# What Does This DUF4258 Domain Ask of a Nanobody?

Target, a DUF4258 domain-containing protein from Phycisphaerales bacterium: MLRWMDLRFTQHAKDVIAERKIEVKWVERVLLAPQLVEDADDGLRHFFARILEREGRVLRVVVDPARDAWWVVTAFLDRRMKDRLP
Starting binder, a nanobody of 117 residues: QVQLQESGGGLVQPGGSLRLSCAASGSISSRDLAGWYRQAPGKQREPVAISMSEGKLLYAEPVKGRFTISRDNAQNKVYLQMNSLKPEDTAVYYCWLYVYGQTRPSWGQGTQVTVSS

Predicted structure:
Amino acid sequence: MLRWMDLRFTQHAKDVIAERKIEVKWVERVLLAPQLVEDADDGLRHFFARILEREGRVLRVVVDPARDAWWVVTAFLDRRMKDRLP
Amino acid sequence: QVQLQESGGGLVQPGGSLRLSCAASGSISSRDLAGWYRQAPGKQREPVAISMSEGKLLYAEPVKGRFTISRDNAQNKVYLQMNSLKPEDTAVYYCWLYVYGQTRPSWGQGTQVTVSS
Repeated sequence: MLRWMDLRFTQHAKDVIAERKIEVKWVERVLLAPQLVEDADDGLRHFFARILEREGRVLRVVVDPARDAWWVVTAFLDRRMKDRLP
Repeated sequence: QVQLQESGGGLVQPGGSLRLSCAASGSISSRDLAGWYRQAPGKQREPVAISMSEGKLLYAEPVKGRFTISRDNAQNKVYLQMNSLKPEDTAVYYCWLYVYGQTRPSWGQGTQVTVSS
């Protein structure tokens, strides 16, 4: 899987991205052009943006800010965000 | 809206170095994302380097090991140190800032970097 940015993915993230048929280019797009960024109570940073290729559904990308590189922990299309982003 | 102004671009020989600077009109906090994008003629604007809070850094693969992003929040500045420059690095370089809590980033006007013999 070729990536433009040097993102790191946990094994869990790799597994769920493949299982959920999420493209790495969408993950990069969310991280580079987020519509919302939240620091969650679990100490992780959540990035959100709509993905036009998936009917404008919101992709949530979760990053661990405690590591020395950008580590994607998980990603999923978040139906709860349907009406919460422009 | 924070305004951004780049400087430090110019003409340099292959193998050379340049340091780009970006001045922000407002405060940069540890929660803000700051970065650099570039656009070569006929190509789409592409990310180069992005800093998440406290120096968590992300680089495009072609520049990894050659470019270093840094920021000085006290001075409201973002920097890009570019070493071992190649002709394919020729582009307009744009400063980019995402202020935590907002829904869209701010962009600078760009500074030209040309790497040529």

Look at the target's site first. Leu31 and Leu32 sit on a helix, with Ala33 and Pro34 in the loop that follows. Strands supply Gln35 to Asp39, Arg45, Phe47 and Val63, and loops bring in Asp6, Leu7, Pro65, Arg67, Asp68 and Trp70. The surface is largely greasy, with charges at Asp39, Arg45, Arg67 and Asp68.

In the starting model, the binder's CDR2 covers Leu32 and Trp70, Leu33 in CDR1 meets Phe47, and CDR3 lies near Val37 and Asp39. Residues are numbered sequentially along each chain, not by an antibody scheme.

Structures and rankings alike are computed: each effect reflects how a structure prediction model scores the interface, and no experiment has confirmed any of them. Each trial modifies the parent sequence, meaning the highest-ranking version so far, and replaces it only by ranking higher.

## 1. L57W + Y100W

Q: Two binder loop residues, Leu57 in CDR2 and Tyr100 in CDR3, both become tryptophan. What do larger aromatic rings do here?

A: The pair ranks lower, so the parent sequence stays. Trp57 only grazes the target, touching Trp4, Met5, Asp6 and Trp70 lightly where Leu57 touched Trp70 alone. Trp100 keeps Tyr100's packing on the target's Asp39 and adds Arg45. More contact does not mean a higher rank, and these contacts don't say why.

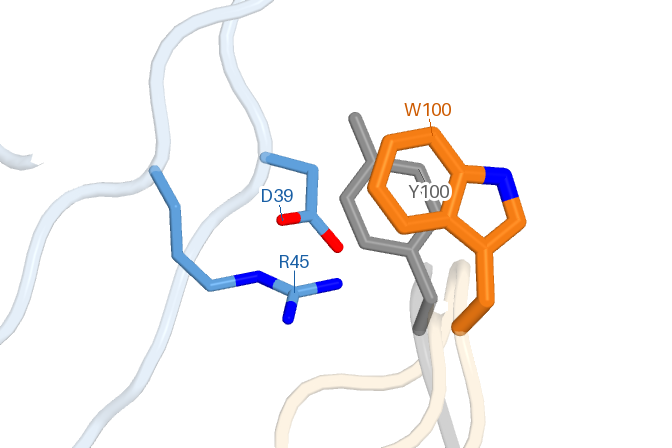
Y100W beside the target's Asp39 and Arg45, with the old side chain in gray, the new one in orange and the target's residues in blue. Only one of the repeated predictions is pictured each time, with dashes for its possible hydrogen bonds; the text follows the consensus of the predictions, so the two can differ.

## 2. L33Q + Y98N

Q: Now polarity. Leu33 in CDR1 becomes glutamine and Tyr98 in CDR3 becomes asparagine. Can amides replace these two side chains?

A: This one ranks far lower, and the parent sequence is unchanged. In the parent, Leu33 packs on the target's Phe47 and Tyr98 on its Val37. The model finds no reliable placement for the variant, so there are no new contacts to compare. Both swaps put polar groups where greasy neighbors wait, which probably hurts, but the two effects can't be separated.

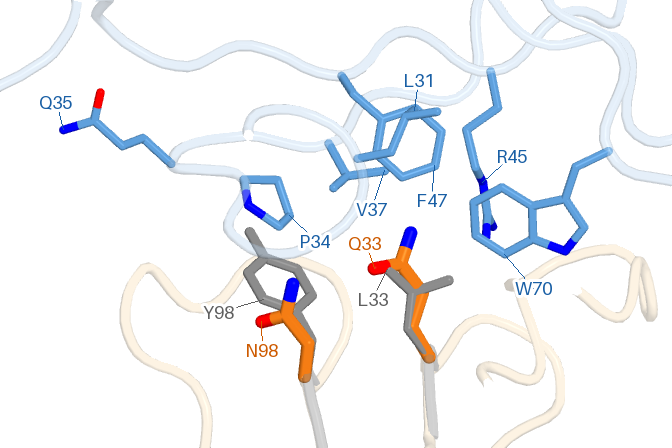
L33Q and Y98N near the target's Val37, Arg45, Phe47 and Trp70.

## 3. L33F + K56R

Q: Suppose Leu33 stays greasy but grows, as phenylalanine, while Lys56 in CDR2 keeps its positive charge as arginine. Is similar chemistry enough?

A: Apparently not: the variant ranks far lower and is not carried forward. Lys56 has a busy role in the parent. Its side chain hydrogen-bonds to the backbone of the target's Arg67 and packs on Asp68 and Trp70, while its own backbone bonds to Trp70. Once again the variant has no dependable modelled pose, so the cause stays open.

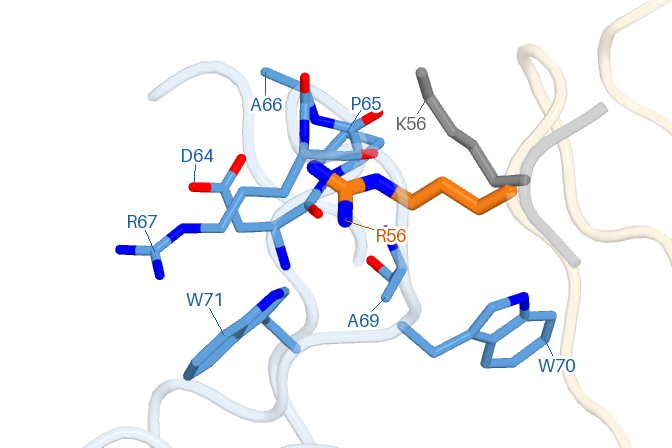
K56R near the target's Pro65, Arg67, Ala69 and Trp70.

## 4. R31D + Y98H

Q: What if Arg31 in CDR1 reverses its charge to aspartate, and Tyr98 becomes histidine?

A: The rank falls far below the parent sequence, which stays. Arg31 meets the target's Arg45 through a backbone hydrogen bond, while Tyr98 packs on Val37. The model can't place this variant with confidence either, so the loss can't be traced to particular contacts or to one of the swaps.

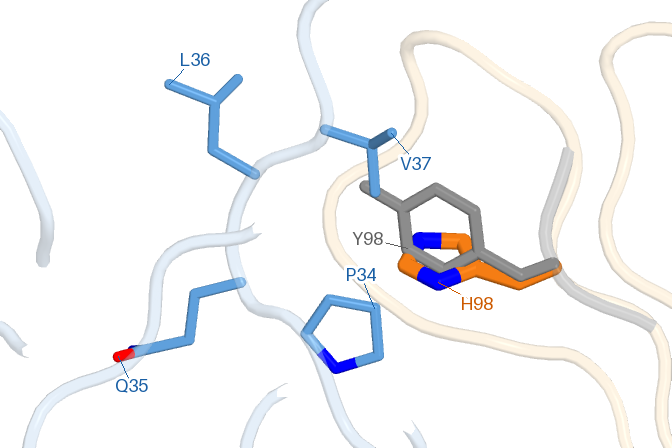
Y98H near the target's Pro34, Gln35, Leu36 and Val37.

## 5. R31N + T103S

Q: Here are two quieter changes. Arg31 becomes asparagine, and Thr103 in CDR3 becomes serine, which is smaller but still carries a hydroxyl. Does the interface notice?

A: It does, and the variant ranks lower; the parent sequence stands. Yet Asn31 keeps the backbone hydrogen bond to the target's Arg45, and Ser103 gains a backbone-to-backbone bond with Val37 that Thr103 lacks in this parent. On contacts alone we would expect no loss, so the result goes unexplained.

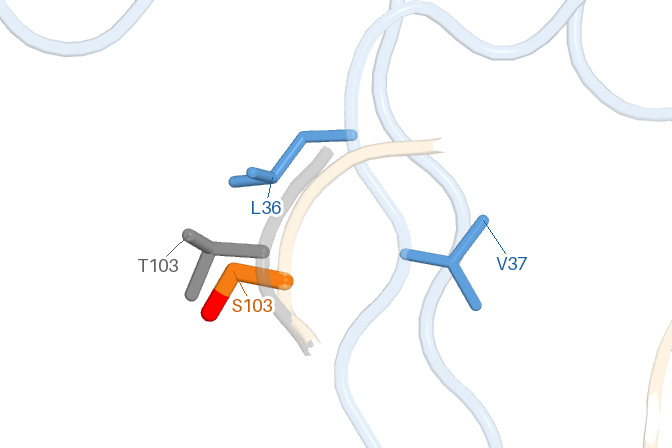
T103S beside the target's Leu36 and Val37.

## 6. Y59F + P105L

Q: Tyr59 in CDR2 loses its hydroxyl as phenylalanine, and Pro105 in CDR3 becomes leucine. What can two greasier side chains find?

A: They rank higher, and both swaps enter the parent sequence. Phe59 packs on the target's Trp4, which Tyr59 only brushed, and Leu105 packs on Pro34, where Pro105 had no steady contact. The binder also shifts, and Tyr98 now reaches Asp39 as well. Greasy side chains likely suit these greasy neighbors, though the trial can't divide the credit.

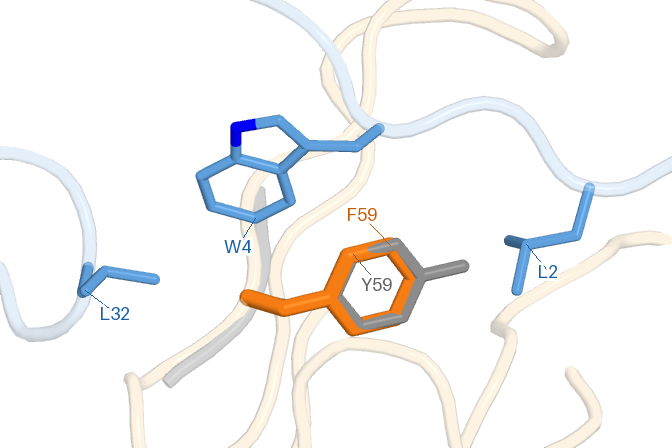
Y59F near the target's Leu2, Trp4 and Leu32.

## 7. K56R + L105Q

Q: In the new parent sequence, Lys56 becomes arginine again, and the newly placed Leu105 becomes glutamine. How does the pair fare?

A: It ranks lower, so Lys56 and Leu105 stay. Arg56 keeps its side-chain hydrogen bonds to the backbone of the target's Pro65 and Arg67, but gives up packing on Asp68, Ala69 and Trp70 for packing on Arg67. Gln105 trades contact with Pro34's side chain for Ala33 and a bond to Pro34's backbone. The pose moves too, costing Leu33 its contacts with Val37 and Arg45. Lost packing may outweigh the polar gains.

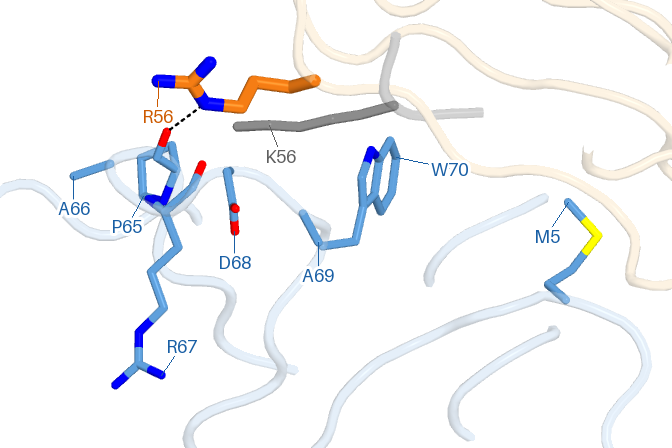
K56R near the target's Met5, Pro65, Arg67, Asp68 and Trp70.

## 8. L33I + G55S

Q: Leu33 becomes isoleucine, the same size but branched differently, and Gly55 in CDR2 becomes serine. Can so small a change matter?

A: The variant ranks higher, and both swaps are carried forward. Ile33 still packs on the target's Arg45 and Phe47 but drops Val37. Ser55 has no steady target contact, where Gly55 barely met Met5. The contact list shrinks while the rank rises, so contacts don't explain the gain.

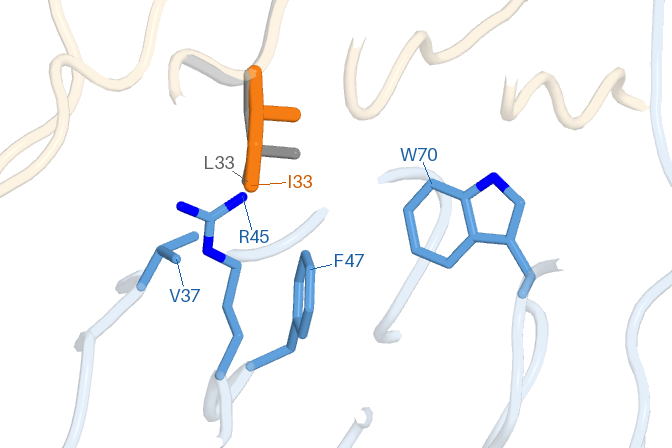
L33I near the target's Val37, Arg45, Phe47 and Trp70.

## 9. S51G + Y98Q

Q: Ser51 in CDR2 becomes glycine, and Tyr98 becomes glutamine, an amide one carbon longer than asparagine. What happens beside Asp39 and Arg45?

A: The pair ranks higher, and the parent sequence takes on both. Gln98 still packs on the target's Val37 and hydrogen-bonds to Asp39, and it adds a bond to Arg45. Around it, Tyr100 packs on Arg45, Gly101's backbone bonds to Asp39, and Thr103 pairs with Val37, backbone to backbone. Residue 51 has no steady contact before or after. A neutral polar group plausibly suits two opposite charges, but S51G came along too.

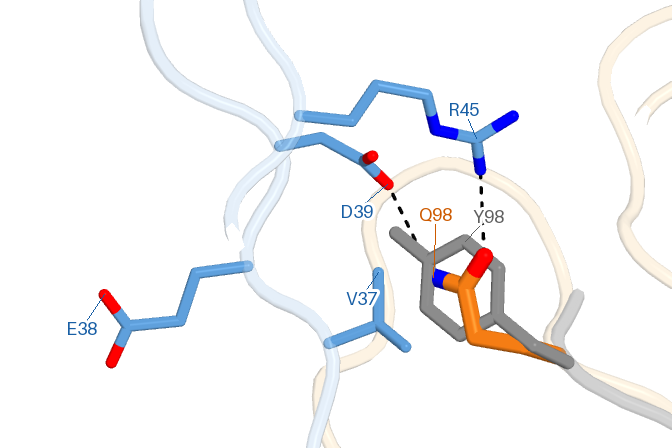
Y98Q near the target's Val37, Glu38, Asp39 and Arg45.

## 10. R31T + I33M

Q: Two CDR1 positions change together: Arg31 to threonine and Ile33 to methionine. Does a longer, more flexible greasy chain help at 33?

A: Together they rank far lower, and the parent sequence holds. Thr31 retains the backbone hydrogen bond to the target's Arg45. Met33 packs on Arg45 and Phe47 just as Ile33 does, and regains Val37. Nothing in these contacts accounts for so large a drop.

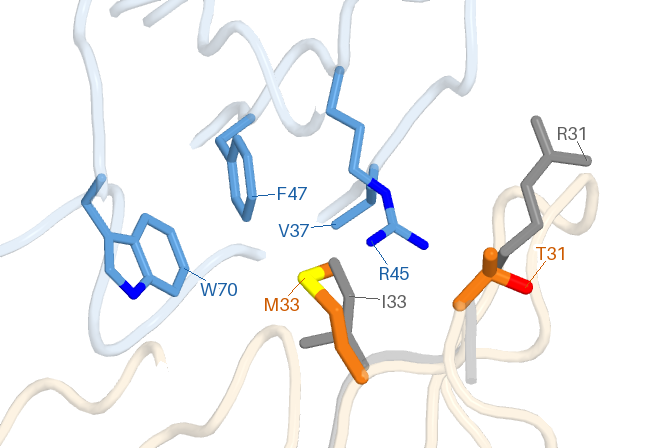
R31T and I33M near the target's Val37, Arg45, Phe47 and Trp70.

## 11. R31Y + L105V

Q: Arg31 becomes tyrosine, and Leu105 gives up one carbon to become valine. Which contacts survive?

A: The rank drops far below the parent sequence, which remains. Tyr31 keeps the backbone bond to the target's Arg45. Val105, however, merely grazes Pro34 and Gln35, where Leu105 packs on Pro34 and Leu36, and Thr103 loses its backbone pairing with Val37. The shorter side chain probably reaches too little, though R31Y may share the blame.

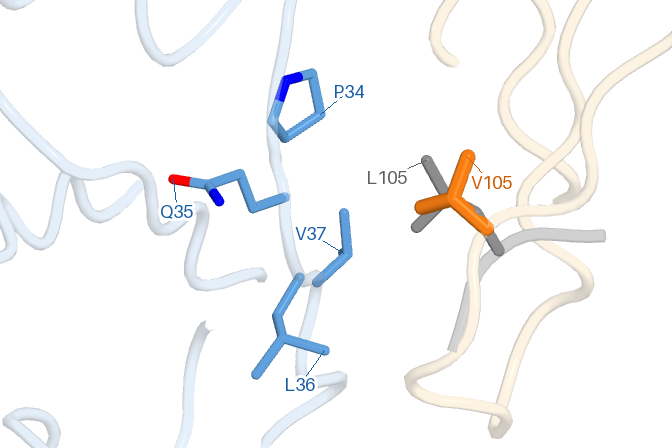
L105V near the target's Pro34, Gln35, Leu36 and Val37.

## 12. R31M + L58F

Q: Arg31 becomes methionine, uncharged, while Leu58 in CDR2 becomes phenylalanine. Is a ring welcome against the target's helix?

A: Far lower is the ranking, and neither swap is kept. Met31 has no steady contact, so the backbone bond to the target's Arg45 is gone. Phe58 still packs on Leu7 and Trp70 and picks up Glu28 and Leu32, but leaves Asp6 and Leu31. Elsewhere, the binder's Asp32 forms a salt bridge with Arg45 yet sits near the like-charged Asp39, and Gln98 loses its bond to Asp39. The disruption is broad, with no single culprit.

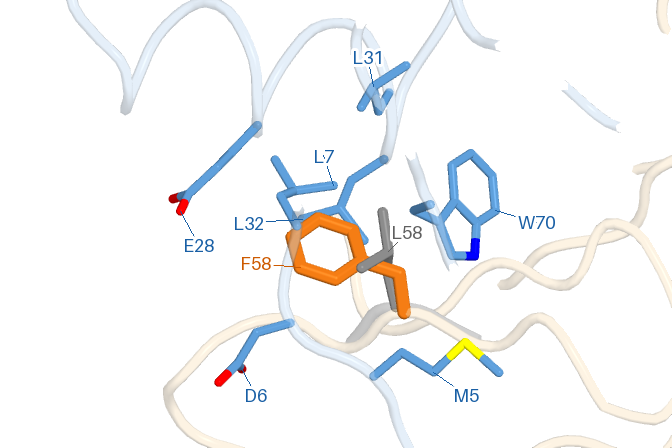
L58F near the target's Asp6, Leu7, Glu28, Leu31 and Trp70.

## 13. F59Y + Y100K

Q: Phe59 returns to tyrosine, and Tyr100 becomes lysine. Can a positive charge do the ring's work?

A: The variant ranks lower, leaving the parent sequence as it was. Residue 59 touches the target only lightly either way. Lys100 hardly meets Asp39 and Arg45, on which Tyr100 packs. Lysine has no aromatic ring and shares Arg45's charge, which may explain part of the loss.

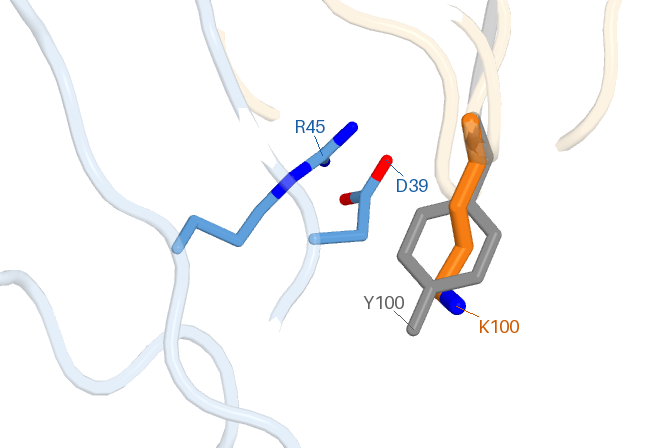
Y100K beside the target's Asp39 and Arg45.

## 14. L58M + G101Y

Q: Leu58 becomes methionine, and Gly101 in CDR3 gains a large side chain as tyrosine. Do the added contacts count?

A: The ranking is essentially level, so the parent sequence is retained. Met58 keeps the target's Leu31 and Trp70, gains Glu28, and gives up Asp6 and Leu7. Tyr101 preserves the backbone bond to Asp39, packs on that residue, and adds a side-chain hydrogen bond to Asp41. Gains and losses may simply balance.

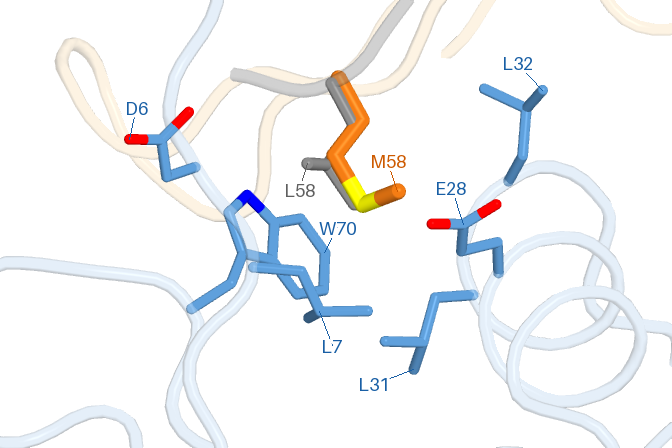
L58M near the target's Asp6, Leu7, Glu28, Leu31 and Trp70.

## 15. I50F + T103E

Q: Ile50 in CDR2 becomes phenylalanine, and Thr103 becomes a negatively charged glutamate. What do bulk and charge bring?

A: A far lower rank, and no change to the parent sequence. Phe50 holds the target's Leu32 and finds Trp4, but releases Trp70. Glu103 forms a salt bridge with Arg84 while sitting near Glu38, a like charge that probably offsets it. Nearby, Met52 loses Val63 and Lys56 loses its packing on Trp70.

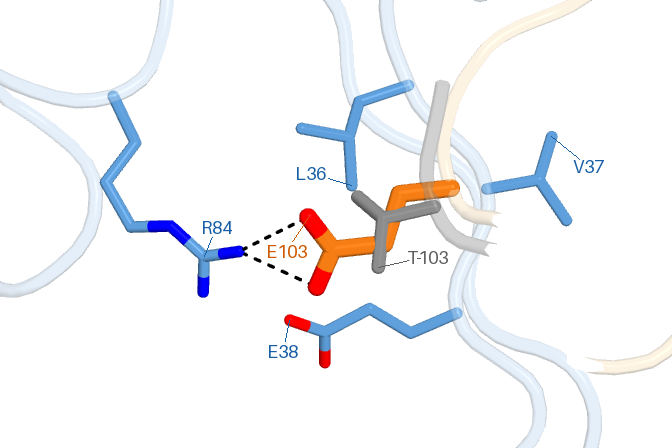
T103E near the target's Leu36, Val37, Glu38 and Arg84.

## 16. L58M + L105E

Q: Methionine appears at 58 again, this time with Leu105 changed to glutamate. How does a charge fare at 105?

A: The pair ranks far lower, and the parent sequence remains. Met58 packs on the target's Met5, Leu31, Leu32 and Trp70. Glu105 has no steady contact, whereas Leu105 packs on Pro34 and Leu36, and Gln98 loses its hydrogen bonds to Asp39 and Arg45. A charge is a poor match for a greasy pocket. Since L58M came out level beside G101Y, suspicion leans toward L105E, without proof.

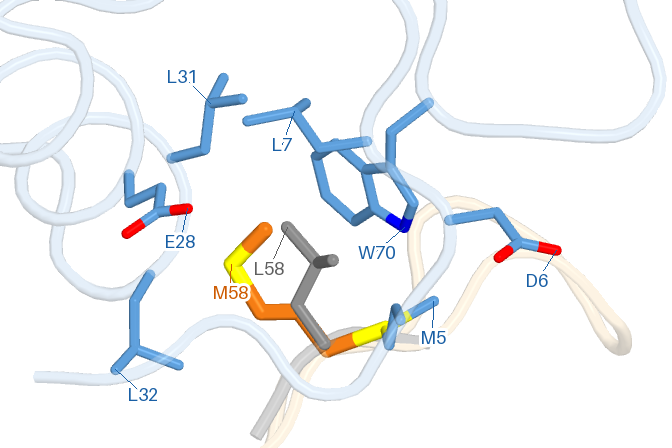
L58M near the target's Met5, Asp6, Leu7, Leu31 and Trp70.

## 17. M52V + T103L

Q: Met52 in CDR2 shortens to valine, and Thr103 becomes leucine. Can grease at 103 make up for less reach at 52?

A: The answer is a far lower rank, and the parent sequence stays put. Val52 packs only on the target's Trp70, while Met52 also covers Val63 and Pro65. Leu103 keeps Leu36 and the backbone pairing with Val37, and adds Glu38. The shorter side chain at 52 is a likely contributor, but the swaps were not tested apart.

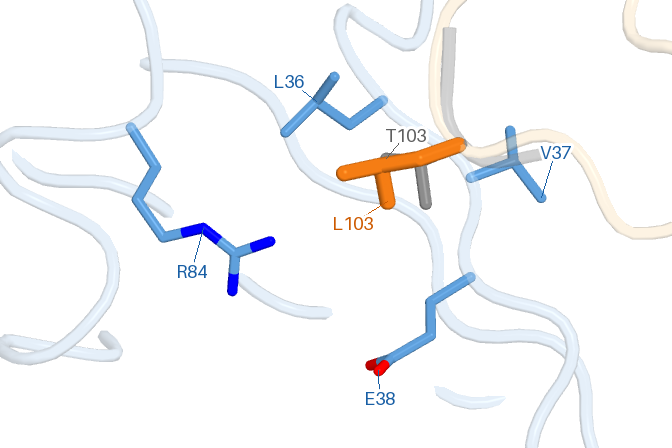
T103L near the target's Leu36, Val37, Glu38 and Arg84.

## 18. I33A + L105V

Q: Two greasy side chains are trimmed at once: Ile33 to alanine and Leu105 to valine. How much bulk does the interface need?

A: More than this, it seems, for the variant ranks far lower and the parent sequence is kept. The model offers no trustworthy pose, so no contacts can be compared. Losing greasy bulk at both positions is a reasonable suspect.

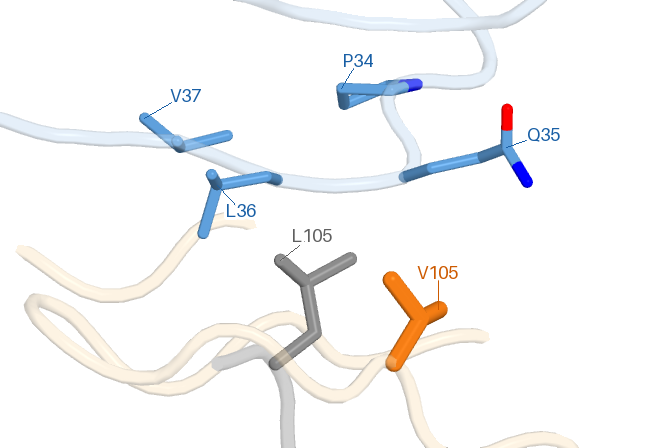
L105V near the target's Pro34, Gln35, Leu36 and Val37.

## The final sequence

The highest-ranking design is the parent sequence that emerges from trial 9. It carries L33I, S51G, G55S, Y59F, Y98Q and P105L, and it ranks far higher than the start, with a confidently predicted interface.

Final binder: QVQLQESGGGLVQPGGSLRLSCAASGSISSRDIAGWYRQAPGKQREPVAIGMSESKLLFAEPVKGRFTISRDNAQNKVYLQMNSLKPEDTAVYYCWLQVYGQTRLSWGQGTQVTVSS

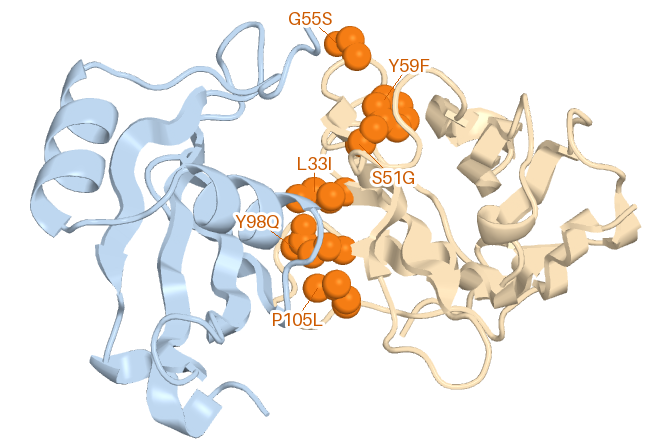
The whole final complex, with the target in pale blue, the binder in pale orange, and the side chains that differ from the start as orange spheres.

## What this target wants from a binder

The predictions favor a greasy CDR2 against the target's Leu32 and Trp70: Ile50, Met52 and Leu58, with Met52 also covering Val63 and Pro65. Phenylalanine at 50 or 58 and valine at 52 all appear in losing pairs; methionine at 58 is level once and far lower once. Lys56 belongs beside them, as arginine loses in both its trials.

At 33, they favor isoleucine against Arg45 and Phe47. Glutamine, phenylalanine, methionine and alanine all sit in variants that rank far lower. At 105, leucine suits Pro34 and Leu36, while valine, glutamine and glutamate each accompany a loss.

Near Asp39 and Arg45, glutamine at 98 and tyrosine at 100 look best. Asparagine and histidine at 98 fare badly, though both were tried in the starting sequence, and tryptophan or lysine at 100 ranks lower. Keep Arg31, since all five replacements lose, even when the backbone bond to Arg45 survives. Keep Thr103 too: serine, glutamate and leucine each come with a loss.

What should you avoid? Charge at 105, trimmed side chains at 33, 52 and 105, and the belief that more contacts guarantee a higher rank. Every swap here was tried with a partner, so treat each of these preferences as a strong hint, not an isolated effect.